Side-chain changes in a minibinder against a C-type lectin domain

The surface this binder covers belongs to a C-type lectin domain-containing protein from Percomorphaceae. It is made mostly of loops, with a stretch of helix alongside, and it mixes nonpolar side chains with charged groups and exposed backbone. All structures and binding effects described here are computed predictions, and none has been measured.

The target sequence is: DLMSVLFLFTVSCVTGCPSGWTRYGQRCFFVDTRHLTMAELSCISHGGNLASIHSSWENLCIRHLIYQTCRAYVTAWIGLFDAIQEGKWMWTDGSRVAYTSWGSGEPNNVGHGGEHCTEINWGGSHYWNDIPCHFRKPFVCARKL

The starting minibinder, 63 residues long, is: GTSAENARNFKRLEALLLVIEKEAAKLEPGEESDKVEEEIEEFRELLKPLRKKVARQAAEDDQ

The binder meets the target with two helices and the loop between them. Every change names a binder residue, and each variant is compared with the parent sequence, meaning the best design up to that point.

1. Does E23->F compromise recognition of the target? Yes, predicted recognition is severely compromised. In the parent sequence, E23 on helix 1 lies against target P132, C133 and H134 and hydrogen bonds to the backbone of the last two. Phenylalanine cannot make those bonds, which may be why the variant has no reliable placement on the target. E23 stays.

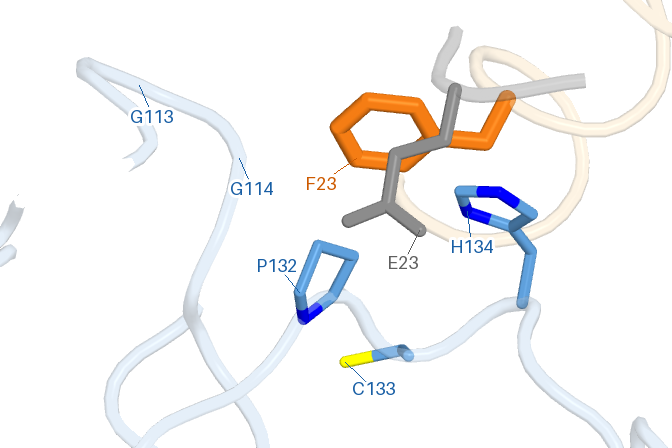
E23->F near target P132, C133 and H134, with the old side chain gray, the new one orange and target residues blue. In every panel, a dashed line is a polar contact in that particular model; some don't hold up in repeat predictions, and the text doesn't count them.

2. Is the E39->K variant a weaker or stronger partner for the target? Much weaker, by prediction. E39 on helix 2 touches target L36 and T37, hydrogen bonds to the backbone of T37 and M38, and forms a salt bridge with R136. Lysine cannot accept hydrogen bonds and would bring a positive charge toward that arginine. No trustworthy bound arrangement emerges, and the change is dropped.

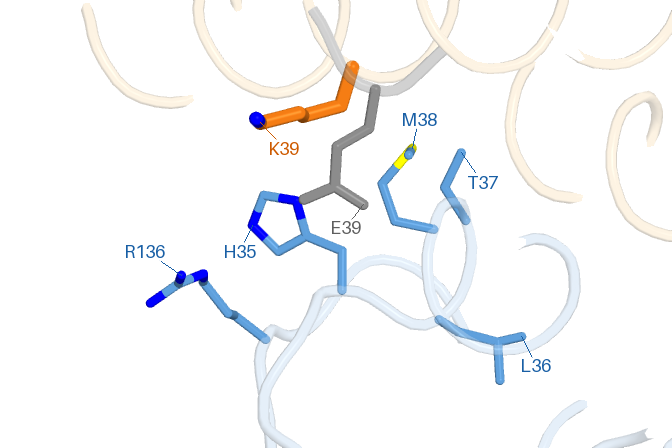
E39->K with target L36, T37, M38 and R136.

3. Which bin does K11->F belong in: stronger binder, weaker binder, or no change? Weaker binder, as computed. K11 on helix 1 rests against target I84, whereas phenylalanine only grazes it, and neighboring binder R12 loses its hydrogen bond to the backbone of target T92. The flexible lysine chain seems to fit here better than a rigid ring, and it is kept.

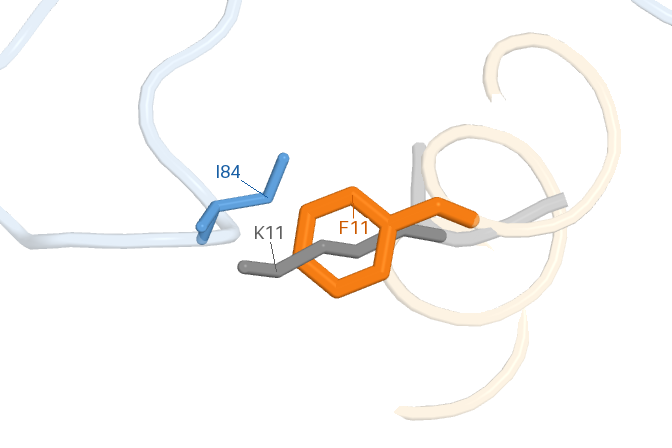
K11->F beside target I84.

4. Could you tell me whether L46->F improves the affinity of this binder for the target? Yes, predicted affinity improves. L46 on helix 2 scarcely reaches target L41, but phenylalanine settles against both L41 and I44 on the target helix. Binder E39 also gains a further hydrogen bond to target T37. The larger side chain probably helps by covering nonpolar surface that leucine leaves open. F46 joins the parent sequence.

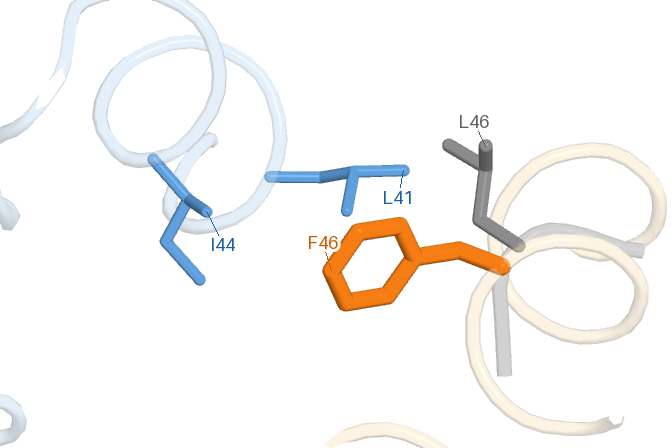
L46->F beside target L41 and I44.

5. Does F43->A compromise recognition of the target? No, modelled recognition is essentially unaffected. With F46 present, F43 on helix 2 only brushes target L41, and alanine in its place contacts target M38. Binder L13, I20 and E42 pick up contacts with target E40, T37 and L41, respectively, while binder E39 loses its added hydrogen bond. These adjustments may offset the missing ring. With no clear gain, F43 stays.

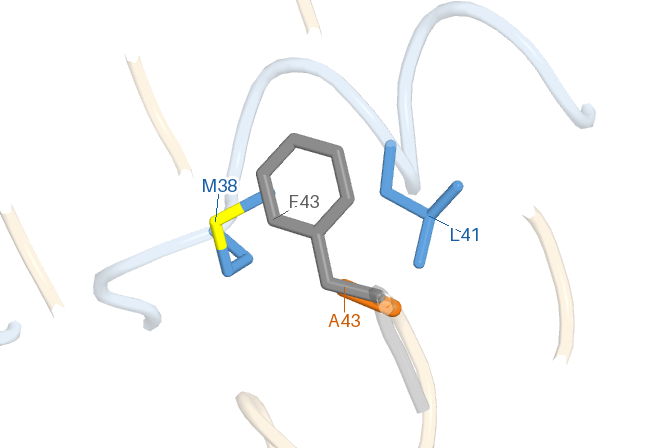
F43->A with target M38 and L41.

6. Is the V19->L variant a weaker or stronger partner for the target? Far weaker, the prediction suggests. Either residue at this helix 1 position touches target A83, H116 and C133. Elsewhere, binder I20 gains contact with target T37 and binder E39 loses its added bond to it, which hardly explains so large a drop. Perhaps the site suits compact valine and is too tight for the longer leucine. V19 remains.

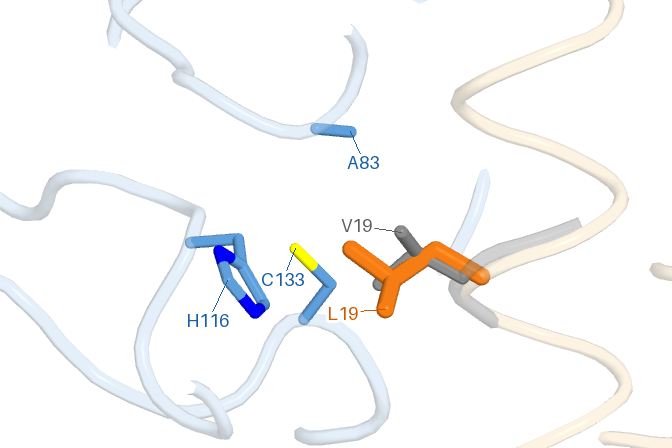
V19->L among target A83, H116 and C133.

7. Would you sort A15->E as a stronger binder, a weaker binder, or no change? A much weaker binder is predicted. A15 on helix 1 sits against target A83 and I84, and with glutamate the binder cannot be placed with any certainty. A likely reason is that a larger, charged group would have to shed water to enter a close, nonpolar contact. Alanine is retained.

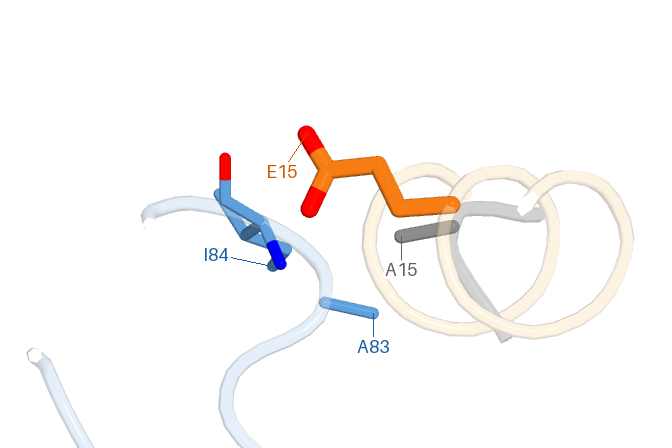
A15->E, with the variant laid onto the earlier design's pose, beside target A83 and I84.

8. Might I ask whether E32->W improves affinity for the target? No, computed affinity drops sharply. E32 on helix 2 forms a salt bridge with target R136. Tryptophan removes the charge and adds considerable bulk, and the variant yields no dependable model of the complex. Together with E39->K, this suggests that the target arginine favors acidic partners, though bulk may also contribute. E32 stays.

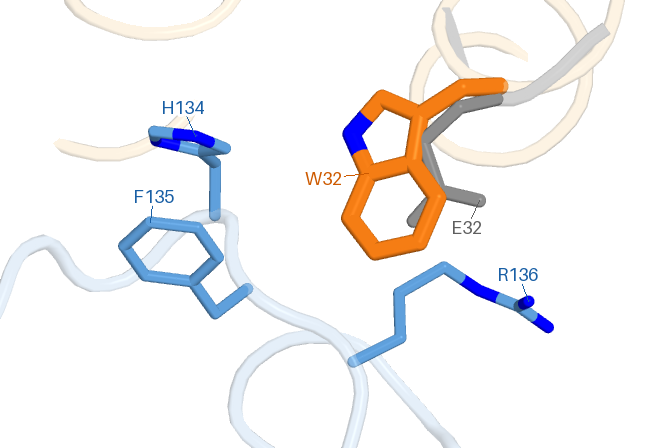
E32->W near target H134, F135 and R136.

9. Does L27->Y compromise recognition of the target? Yes, recognition is predicted to suffer badly. L27, in the binder's connecting loop, leans on target H134, and so does tyrosine. That histidine even gains a contact from binder I20 and another hydrogen bond from binder E23, while binder E39 loses its added bond to target T37. The contacts do not account for the large loss. Leucine is kept.

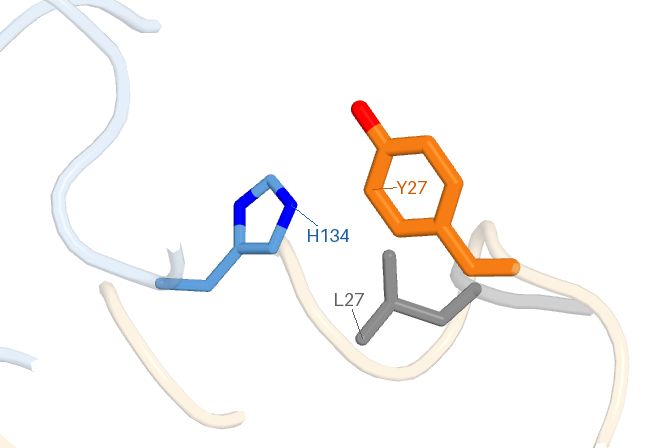
L27->Y beside target H134.

10. Is the E23->V variant a weaker or stronger partner for the target? Much weaker, it appears from the calculation. Valine cannot reproduce the glutamate's hydrogen bonds to the backbone of target C133 and H134, and how this variant would sit is left unresolved. A small nonpolar residue thus fails here as a large one does, pointing to the lost carboxylate more than to size. E23 again stays.

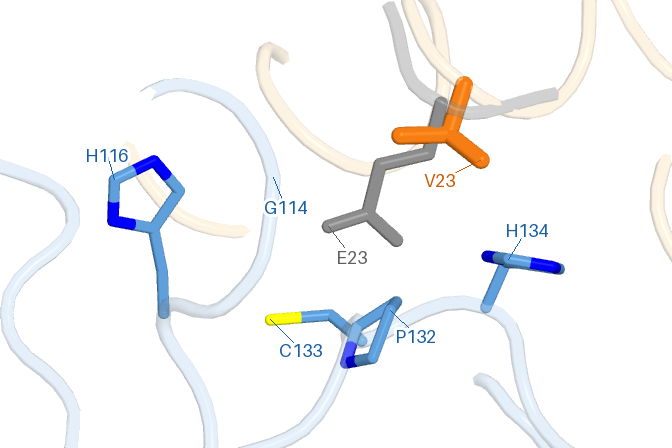
E23->V with target H116, P132, C133 and H134.

11. Where does L13->S fall: stronger binder, weaker binder, or no change? No appreciable change is predicted. L13 on helix 1 contacts target I44, which the short serine hardly reaches, and the added bond from binder E39 to target T37 disappears. The leucine's contact seems to contribute little, possibly because binder F46 also covers that isoleucine. The parent sequence is unchanged.

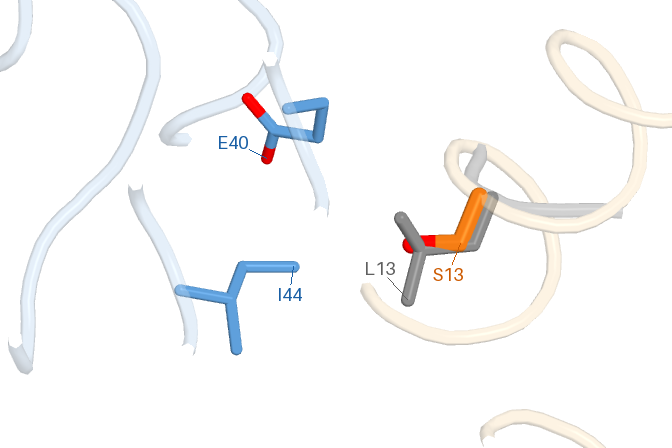
L13->S near target E40 and I44.

12. Would you kindly tell me whether L13->Y improves affinity for the target? Yes, modelled affinity improves. Tyrosine keeps the contact with target I44, extends to E40 and hydrogen bonds to N49. Binder L17 and I20 also come against target M38 and T37, respectively, although binder E39 loses its added bond. Since leucine and serine fare alike, the benefit plausibly comes from a ring that covers more surface and carries a hydroxyl farther than serine can. Y13 joins F46 in the parent sequence.

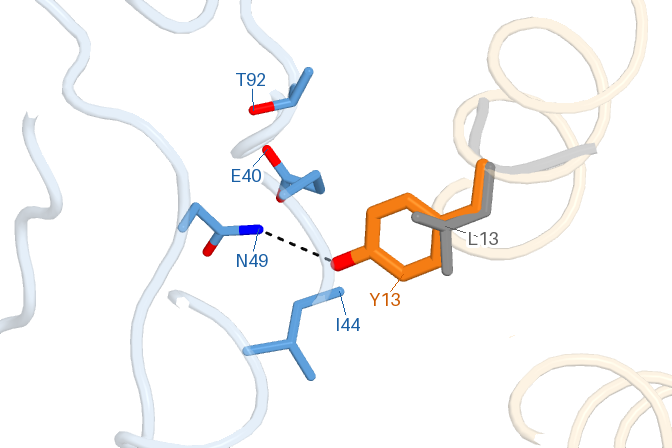
L13->Y with target E40, I44, N49 and T92.

13. Does R12->V compromise recognition of the target? No, computed recognition is about the same. In the current parent sequence, R12 on helix 1 lies along target F81, M90 and T92 and hydrogen bonds to the T92 backbone. Valine still touches F81 and T92, and binder R8 now bonds to that backbone, while binder L16 loses contact with target E40. The arginine one helical turn away may be standing in for the one removed. The change is not carried forward.

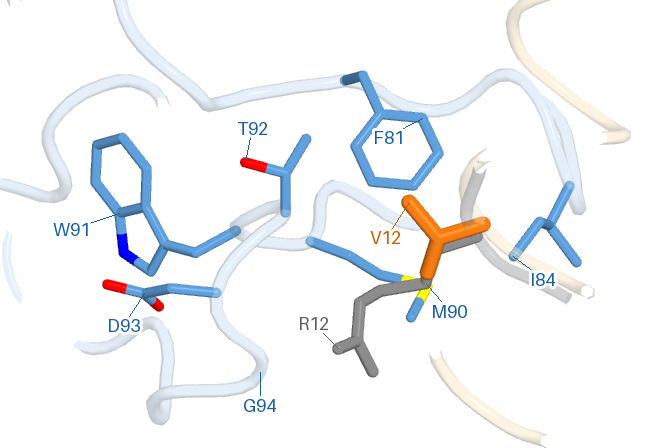
R12->V with target F81, I84, M90 and T92.

14. Is the A15->I variant a weaker or stronger partner for the target? Weaker, according to the prediction. Alanine touches target A83 and I84, whereas isoleucine touches F81 and A83. Its neighbors change partners too: binder V19 trades target A83 for I84, binder K11 loses target I84, and binder L17 loses target M38. With both a charged and a nonpolar replacement doing worse, position 15 appears to need a small side chain. A15 remains.

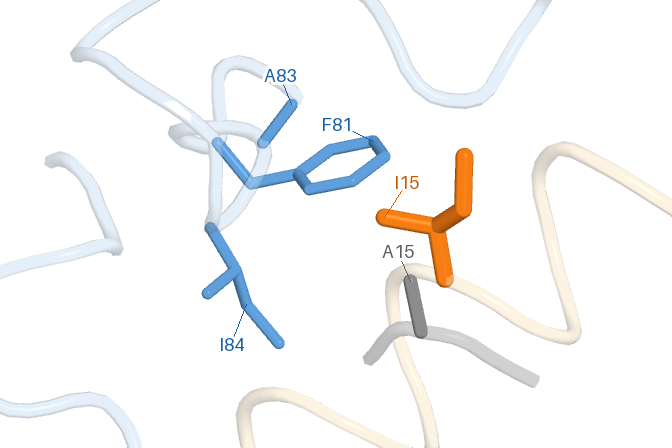
A15->I beside target F81, A83 and I84.

15. How would you classify F43->L: stronger binder, weaker binder, or no change? Weaker binder, as modelled. In the current parent sequence, F43 spans target M38 and L41, while leucine reaches only M38. Binder L16 and L17 also lose their contacts with target E40 and M38, respectively. Size alone cannot explain this, since alanine is tolerated in the earlier parent sequence. The ring may matter more now that it is better engaged, or leucine's branched shape may prevent the adjustments that alanine allows. F43 is kept.

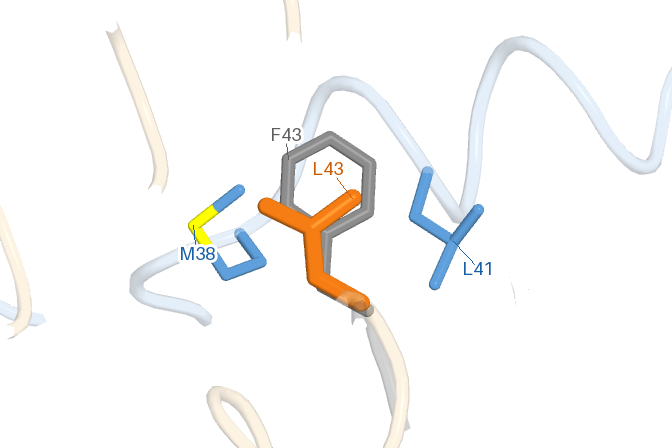
F43->L with target M38 and L41.

16. Can you tell me whether L16->F improves affinity for the target? No, expected affinity falls steeply. L16 on helix 1 meets target E40 and F81. Phenylalanine keeps both and adds target M38 and C117, while binder L17 loses its contact with that methionine. The added contacts do not explain the drop, though the ring may crowd the middle of the interface. L16 stays.

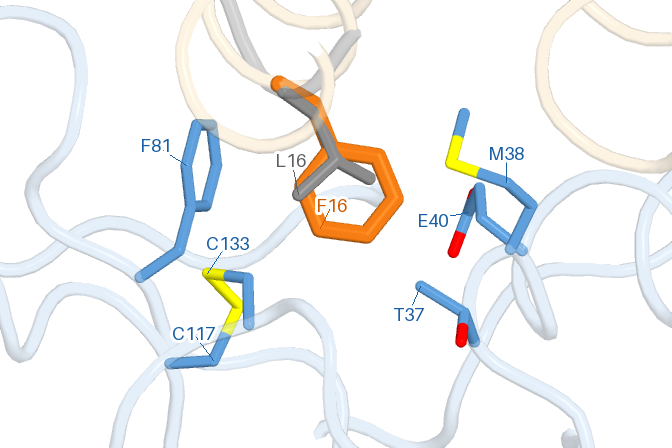
L16->F among target M38, E40, F81 and C117.

The best design of the series carries L13->Y + L46->F and is predicted to bind far better than the starting design, with a confidently modelled interface.

Its sequence is: GTSAENARNFKRYEALLLVIEKEAAKLEPGEESDKVEEEIEEFREFLKPLRKKVARQAAEDDQ

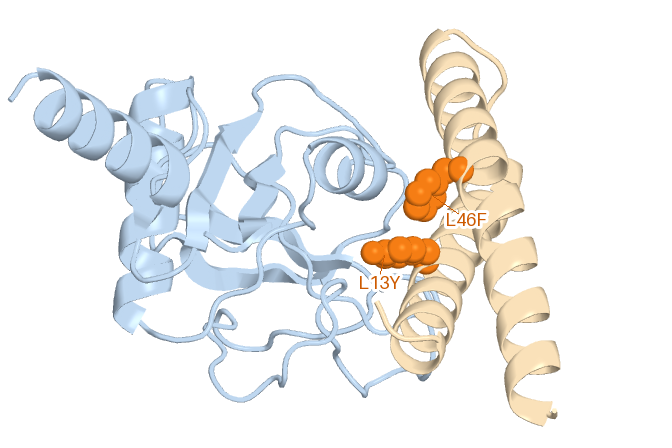
The whole final complex, with the target pale blue, the binder pale orange and the side chains that differ from the start as orange spheres.

For this target, the predictions favor a binder with glutamate at positions 23, 32 and 39. Binder E23 bonds to the backbone of target C133 and H134, binder E39 bonds to the backbone of target T37 and M38, and both E32 and E39 pair with target R136. Every replacement tried at these positions carries a large predicted cost.

Along helix 1, they favor nonpolar side chains of modest size: alanine at 15 against target A83 and I84, leucine at 16 against target E40 and F81, and valine at 19 against target A83, H116 and C133. Larger aromatic residues are favored facing the target helix, with phenylalanine at 46 covering target L41 and I44, and tyrosine at 13 covering target E40 and I44 while bonding to N49. In that setting, phenylalanine is preferred to leucine at 43. Position 12 is more forgiving and accepts valine, at least with binder R8 nearby.

The predictions argue against giving up the acidic anchors, enlarging positions 15, 16 or 19, and putting aromatic rings in place of binder K11 or L27. Added contacts alone are a poor guide, since extra bulk appears to help only where the target has room for it.